A surface of helices and loops, where nonpolar side chains lie among polar groups, poses a chemical problem: a binder must cover the former while repaying the latter for any water they lose. Here the target is a bacterial VRR-NUC domain-containing protein and the binder is a nanobody. All structures and effects on binding described here are computed, not measured.

Target: MPRNMPPTDGYPSEHLEQVQLVAMVEAAYPREAAMLFAIPNGGDRNVLVAVKLKKEGVRRGVPDMFLALPRGGWHGLFIEMKRRRGGVVSREQKEYIAALNAAGYRACVCRGCDEAFEAIRNYLK

Starting nanobody: QVQLQESGGGLVQAGGSLRLSCAASGNPFELLVLGWYRQAPGKEREFVAAIAWTGFTYYADSVKGRFTISRDNAKNTVYLQMNSLKPEDTAVYYCASGFRTYWGQGTQVTVSS

Predicted structure:
Amino acid sequence: MPRNMPPTDGYPSEHLEQVQLVAMVEAAYPREAAMLFAIPNGGDRNVLVAVKLKKEGVRRGVPDMFLALPRGGWHGLFIEMKRRRGGVVSREQKEYIAALNAAGYRACVCRGCDEAFEAIRNYLK
Amino acid sequence: QVQLQESGGGLVQAGGSLRLSCAASGNPFELLVLGWYRQAPGKEREFVAAIAWTGFTYYADSVKGRFTISRDNAKNTVYLQMNSLKPEDTAVYYCASGFRTYWGQGTQVTVSS
């Protein structure tokens, strides 16, 4: 019982950080949380699954999450989730984020749940 | 499955302090974020504070600076230290998982003048 929580050896995984982010937004901003959703990425999948997902519109470099609420002239907020340390932002991710910002969306890389939550809080102001 | 059980509610004079506890057990991914909510008679339930497994905290504006949320991950217990209590803090306080799927039974806090 005392050790029911997932271990964090140093820095939490990207998955753990994303789950914490979604839970924090659900807790603090329940109405807005309905408009926060994850965008599928390629991941480590066999060729048949990868071809299927690509034909369904999955794209490399698209950020992990989108908040589909317009604010301050922006059409929504994209968040690329990373670990606090060790997470790599690929060239494709950087280029996609830049394109999203140029197209009227806010888009950013957030390292850990706290950075991502702060980005959402600032965006919703 | 998740179980949440609050304790520590009671009657306290304005300006006083009270510490609530929430004992949690069950699926660890449901317990990554735990929060406190409160509901006064005739009012909607409102967010008070939340804490992530890693220690990140967030507070409603109405309690910031007066309330402190903390957790002991070894005990799977979350605490709400409530200082400088006001009659407006009178409510049933609920512990909940961050996805708001699981709720405790609630504990009454009454702040008298």

Residues are numbered sequentially along each chain, without an antibody numbering scheme. Every step alters the nanobody and is compared with the baseline, the best design so far.

Problem: What does Gly98Ala do in CDR3?

Solution: It is predicted to destabilize the complex. Gly98 makes a backbone-to-backbone hydrogen bond with target Ala27, whereas alanine only grazes target Ala23. The binder's Tyr37 and Arg100 also lose hydrogen bonds to the target backbone, suggesting that even a methyl group hinders close approach.

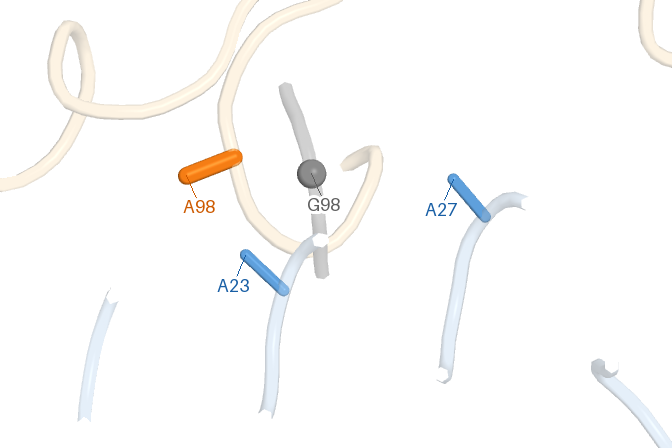
Gly98Ala near target Ala23 and Ala27, with old side chains in gray, new ones in orange and target residues in blue. Here and below, any dashes link polar atoms that lie close in one sampled model; some don't hold up in repeat predictions, and the text doesn't count them.

Problem: How do Val33Ile in CDR1 and Ala52Ile in CDR2 fare together?

Solution: The pair ranks far lower, with no reliable binding arrangement. In the baseline, Val33 rests against target Gln20, Ala23 and Met24, while Ala52 brushes Gln20 and Met24. Added bulk may crowd this helix, but neither substitution can be singled out.

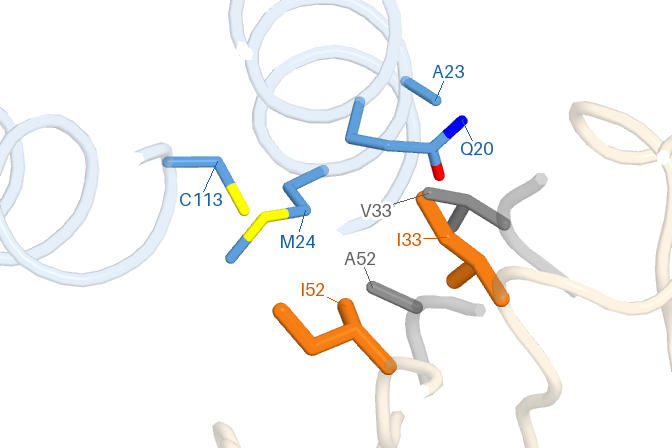
Val33Ile and Ala52Ile near target Gln20, Ala23, Met24 and Cys113.

Problem: What follows from Phe56Tyr in CDR2 combined with Gly98Phe in CDR3?

Solution: The variant is a much poorer predicted binder, and its placement is uncertain. Phe56 ordinarily lies against target Met24, Asp114 and Phe117, and Gly98 bonds to target Ala27. Either the new hydroxyl or the new ring could interfere, and this step cannot separate them.

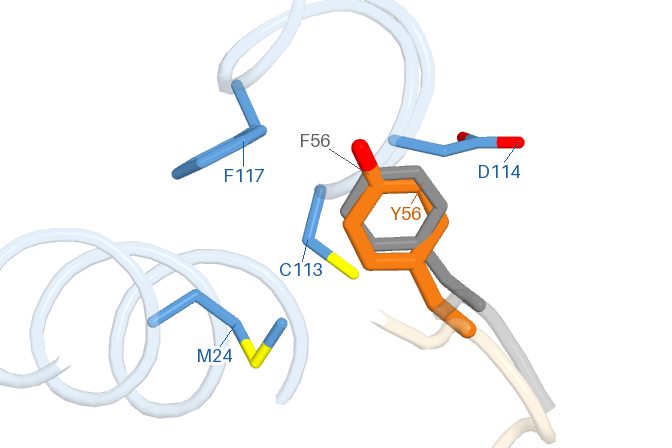
Phe56Tyr near target Met24, Cys113, Asp114 and Phe117.

Problem: What happens when Leu32Arg puts a charge into CDR1?

Solution: The ranking hardly moves, and the baseline stays. Leucine contacts target Met5, Val19 and Gln20; arginine leans on Leu16 and hydrogen-bonds to Gln20. The binder's Phe29, Ala52 and Phe56 gain contacts, but its Trp53 and Thr54 lose backbone hydrogen bonds to Gln20. Gains and losses appear to cancel.

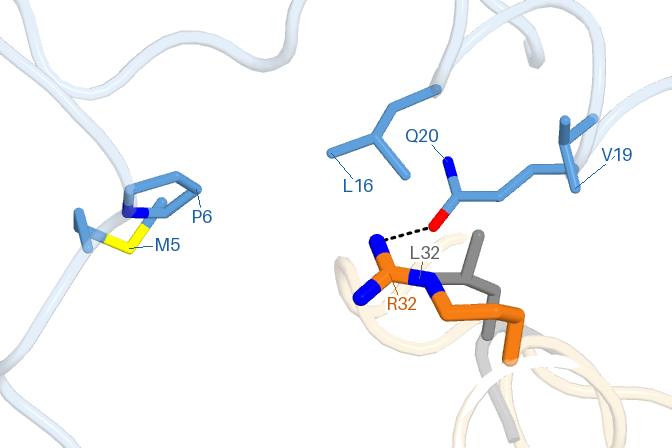
Leu32Arg near target Met5, Pro6, Leu16, Val19 and Gln20.

Problem: How does Tyr58Glu in CDR2 affect the complex?

Solution: The modelled interaction gets far weaker, with no dependable docking. Tyr58 touches target Ala28, Tyr29, Phe117 and Arg121 and hydrogen-bonds to Tyr29. Glutamate could in principle pair with the arginine, but it probably cannot replace a ring among these largely nonpolar neighbours.

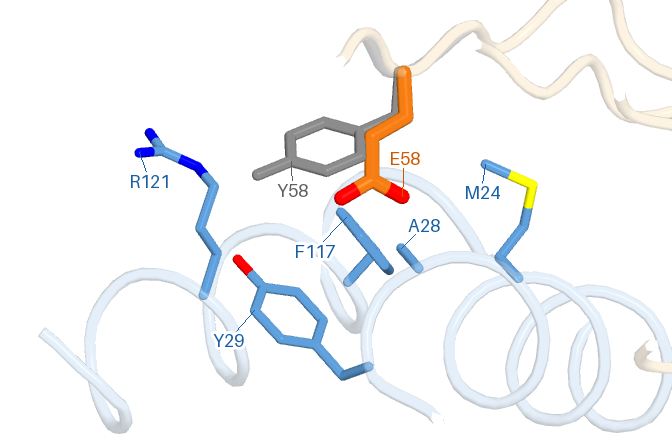
Tyr58Glu, laid onto the baseline pose, near target Met24, Ala28, Tyr29, Phe117 and Arg121.

Problem: What is the effect of Pro28Phe in CDR1?

Solution: It is predicted to boost binding and becomes the baseline. Proline touches target Asn4 and Met5, whereas phenylalanine reaches Pro6 and Leu16. The binder's Phe29 gains target Val19, although its Leu32 and Trp53 release Met5. The ring plausibly helps by bridging nonpolar groups on the target's N-terminal loop and neighbouring helix.

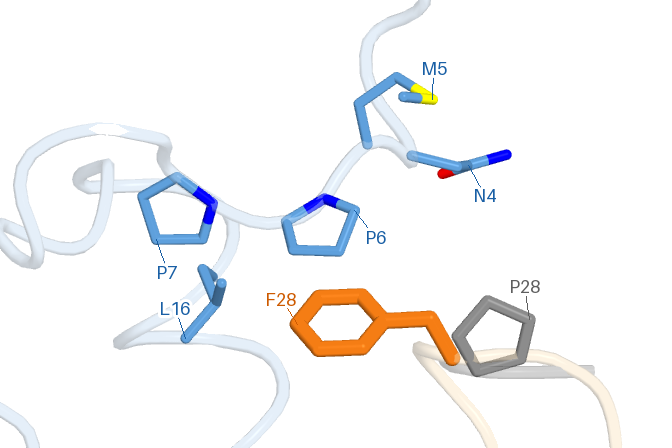
Pro28Phe near target Asn4, Met5, Pro6, Pro7 and Leu16.

Problem: What comes of Phe56Val in CDR2?

Solution: This variant ranks far lower. In the current baseline, Phe56 spans target Met24, Cys113, Asp114 and Phe117, of which valine keeps only Asp114. The binder's Trp53 gains target Leu16, but valine seems too short to cover the nonpolar patch between the helices.

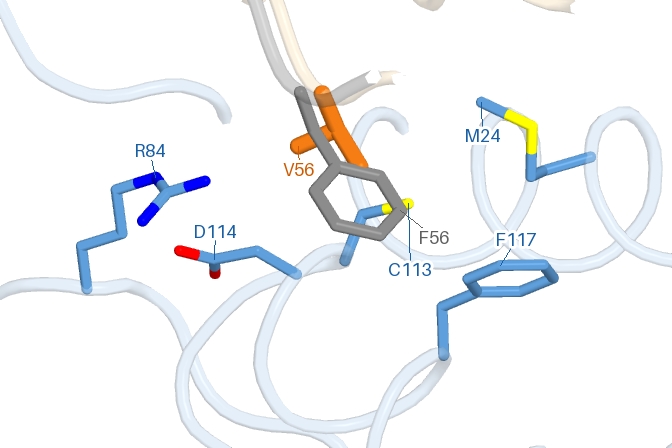
Phe56Val near target Met24, Arg84, Cys113, Asp114 and Phe117.

Problem: How does CDR2 respond to Ala52Phe together with Trp53Thr?

Solution: The pair is predicted to destabilize the complex greatly, leaving its geometry unresolved. In the baseline, Ala52 skims target Gln20, Met24 and Cys113, while Trp53 meets Pro7 and bonds through its backbone to Gln20. Crowding at 52, loss of the ring at 53, or both could be responsible.

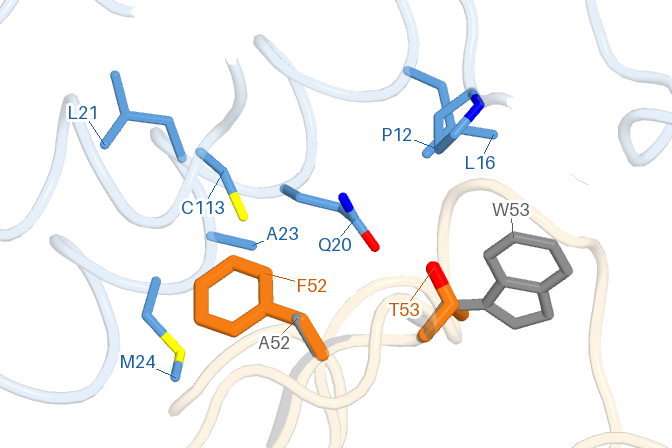
Ala52Phe and Trp53Thr, laid onto the baseline pose, near target Pro12, Leu16, Gln20, Leu21, Ala23, Met24 and Cys113.

Problem: What happens when Ala50Gly removes a methyl group from CDR2?

Solution: Predicted binding diminishes sharply. Alanine sits against target Met24, while glycine holds no lasting contact. The binder's Tyr58 picks up Met24 but loses its hydrogen bond to target Tyr29, and binder Tyr37 and Thr54 lose theirs to Ala27 and Gln20. The methyl may fill a gap or steady the strand, keeping nearby groups aligned.

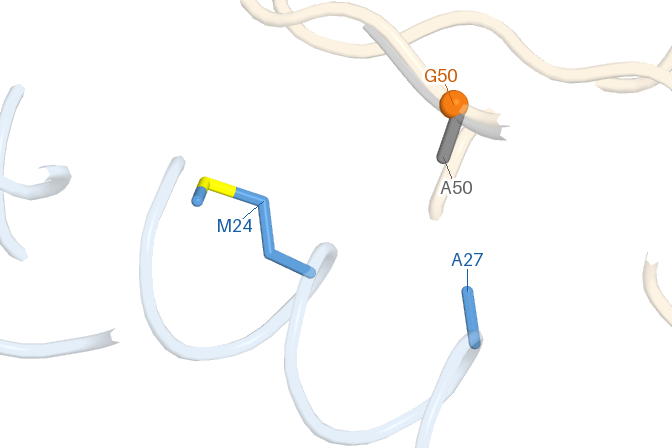
Ala50Gly near target Met24 and Ala27.

Problem: What does Thr57Ser change in CDR2?

Solution: The modelled interaction is essentially unchanged, so threonine stays. Both residues merely brush target Met24, and binder Ala52 settles against target Gln20 without evident benefit. Threonine's methyl appears to matter little here.

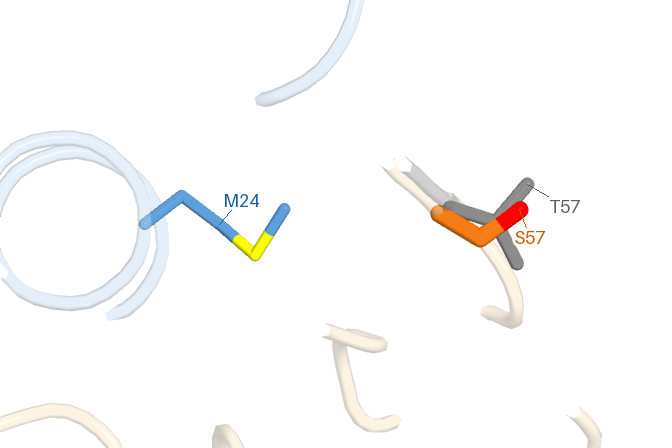
Thr57Ser near target Met24.

Problem: How does Ala52Tyr in CDR2 fare on its own?

Solution: It makes a far poorer predicted binder, without a trustworthy fit. Ala52's light contacts with target Gln20, Met24 and Cys113 might suggest spare room, but apparently not enough for a ring. Crowding would also be consistent with the earlier pairs containing isoleucine or phenylalanine here.

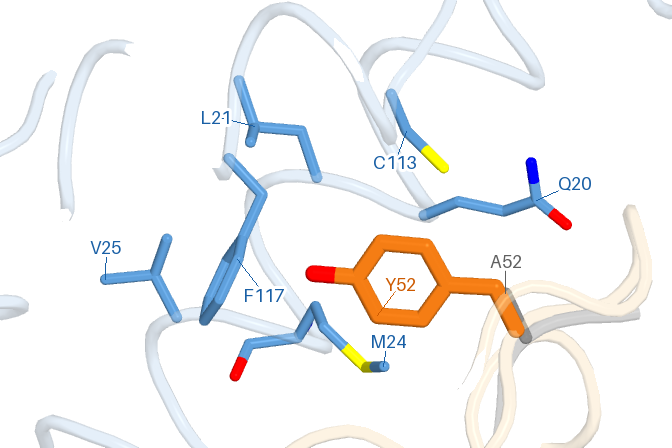
Ala52Tyr, laid onto the baseline pose, near target Gln20, Leu21, Met24, Val25, Cys113 and Phe117.

Problem: What results from Thr54Ser in CDR2?

Solution: The design ranks higher, and serine is carried forward. Threonine touches target Pro12 and hydrogen-bonds to Arg84. Serine gives up both, but keeps the backbone hydrogen bond to target Gln20 and adds one from its side chain. Binder Phe28 also gains target Met5. Shedding the methyl may let the hydroxyl turn toward the glutamine's amide.

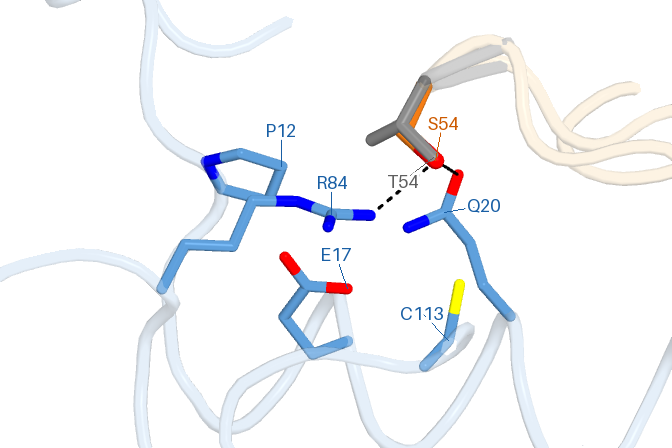
Thr54Ser near target Pro12, Glu17, Gln20, Arg84 and Cys113.

Problem: What does Phe28Asn do in CDR1?

Solution: The modelled interaction becomes much weaker. Phe28 now covers target Asn4, Met5, Pro6 and Leu16, whereas asparagine meets only Pro2, and binder Trp53 loses target Pro7. As with the gain over proline, this suggests that a broad nonpolar side chain suits the position.

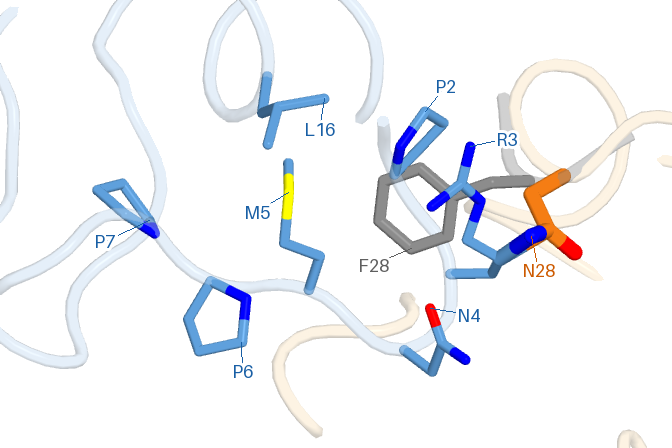
Phe28Asn near target Pro2, Arg3, Asn4, Met5, Pro6, Pro7 and Leu16.

Problem: How does Arg100Tyr in CDR3 compare with the baseline?

Solution: It is predicted to diminish binding. Arginine forms a salt bridge with target Glu26, hydrogen-bonds to its backbone and lies against Pro30. Neutral tyrosine scarcely reaches Glu26, and the bond between binder Gly98 and target Ala27 also disappears. The charge pairing probably helps hold CDR3 in place.

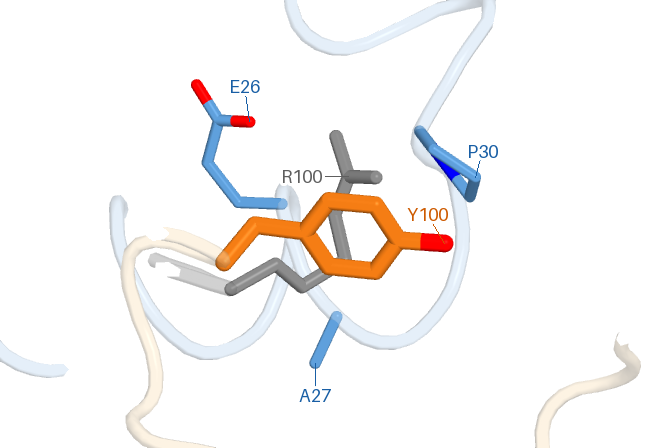
Arg100Tyr near target Glu26, Ala27 and Pro30.

Problem: What is the effect of Phe56Trp in CDR2?

Solution: The variant ranks lower. Tryptophan keeps phenylalanine's contacts with target Met24 and Phe117 but loses Cys113 and Asp114. Binder Ser54 gains a hydrogen bond to Asp114, while binder Val33, Tyr37 and Phe47 lose interactions with target Gln20, Ala27 and Ala28, respectively. The larger ring may shift the nanobody; taken with valine, it suggests that fit matters more than size alone.

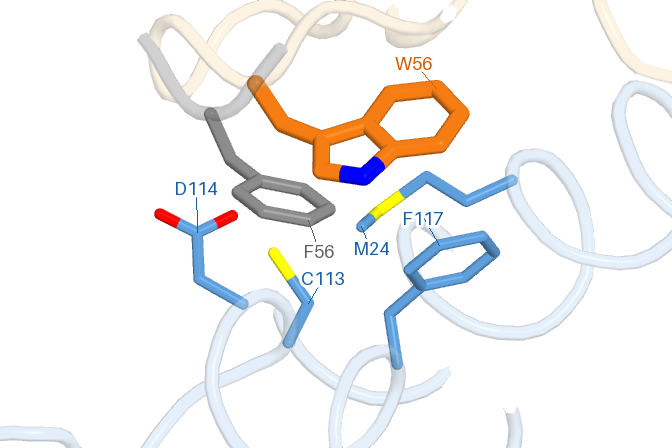
Phe56Trp near target Met24, Cys113, Asp114 and Phe117.

Problem: How do Phe29Leu and Leu32Ile fare together in CDR1?

Solution: They are predicted to stabilize the complex, and both are kept. Phe29 touches target Arg3, His15 and Val19, while Leu29 touches Asn4 instead. Ile32 retains leucine's contacts with target Val19 and Gln20 but drops Leu16. These contacts do not explain the gain, and neither substitution can be credited alone.

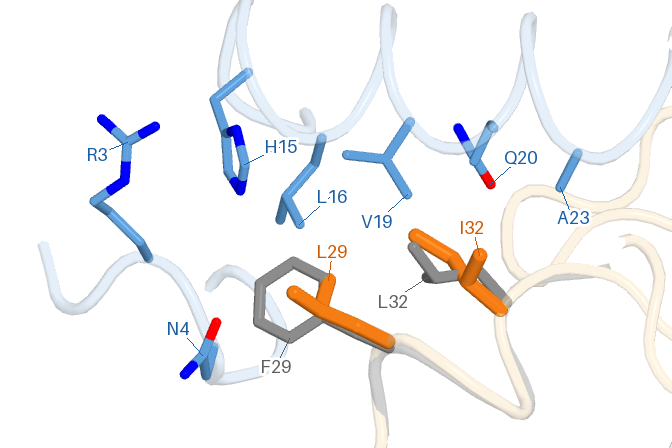
Phe29Leu and Leu32Ile near target Arg3, Asn4, His15, Leu16, Val19, Gln20 and Ala23.

The best design carries Pro28Phe, Phe29Leu, Leu32Ile and Thr54Ser. It ranks far higher than the start, and its interface is predicted with confidence.

Final nanobody: QVQLQESGGGLVQAGGSLRLSCAASGNFLELIVLGWYRQAPGKEREFVAAIAWSGFTYYADSVKGRFTISRDNAKNTVYLQMNSLKPEDTAVYYCASGFRTYWGQGTQVTVSS

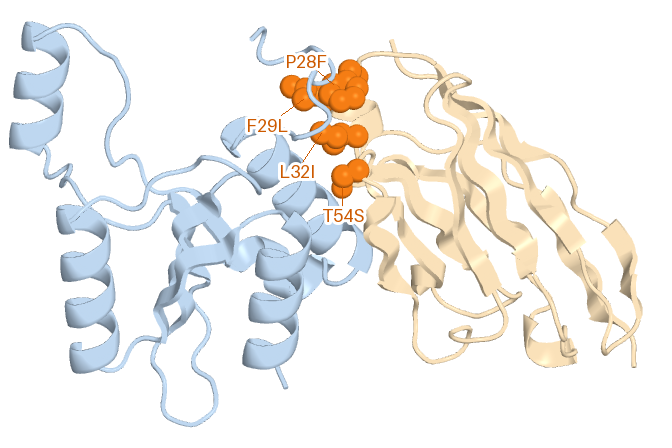
The whole final complex, with the target pale blue, the binder pale orange and side chains that differ from the start as orange spheres.

The predictions favor a close, mostly nonpolar fit along the target helix bearing Gln20, Met24 and Ala27. Binder Ile32, Val33 and Phe99 line this helix, and framework Tyr37 and Phe47 meet its end. Aromatic side chains cover the flanks: binder Phe28 against target Met5, Pro6 and Leu16, Trp53 against Pro6 and Pro7, Phe56 against Met24, Cys113 and Phe117, and Tyr58 against Tyr29 and Phe117. Small residues suit the tight spots, with alanine at binder positions 50 and 52 and glycine at 98. The favored polar partners are binder Ser54 for target Gln20 and binder Arg100 for target Glu26.

The predictions disfavor added bulk at binder positions 52 and 98, removing the methyl at 50, shrinking or enlarging Phe56, trading the rings at 28 or 58 for smaller polar groups, and giving up the arginine at 100.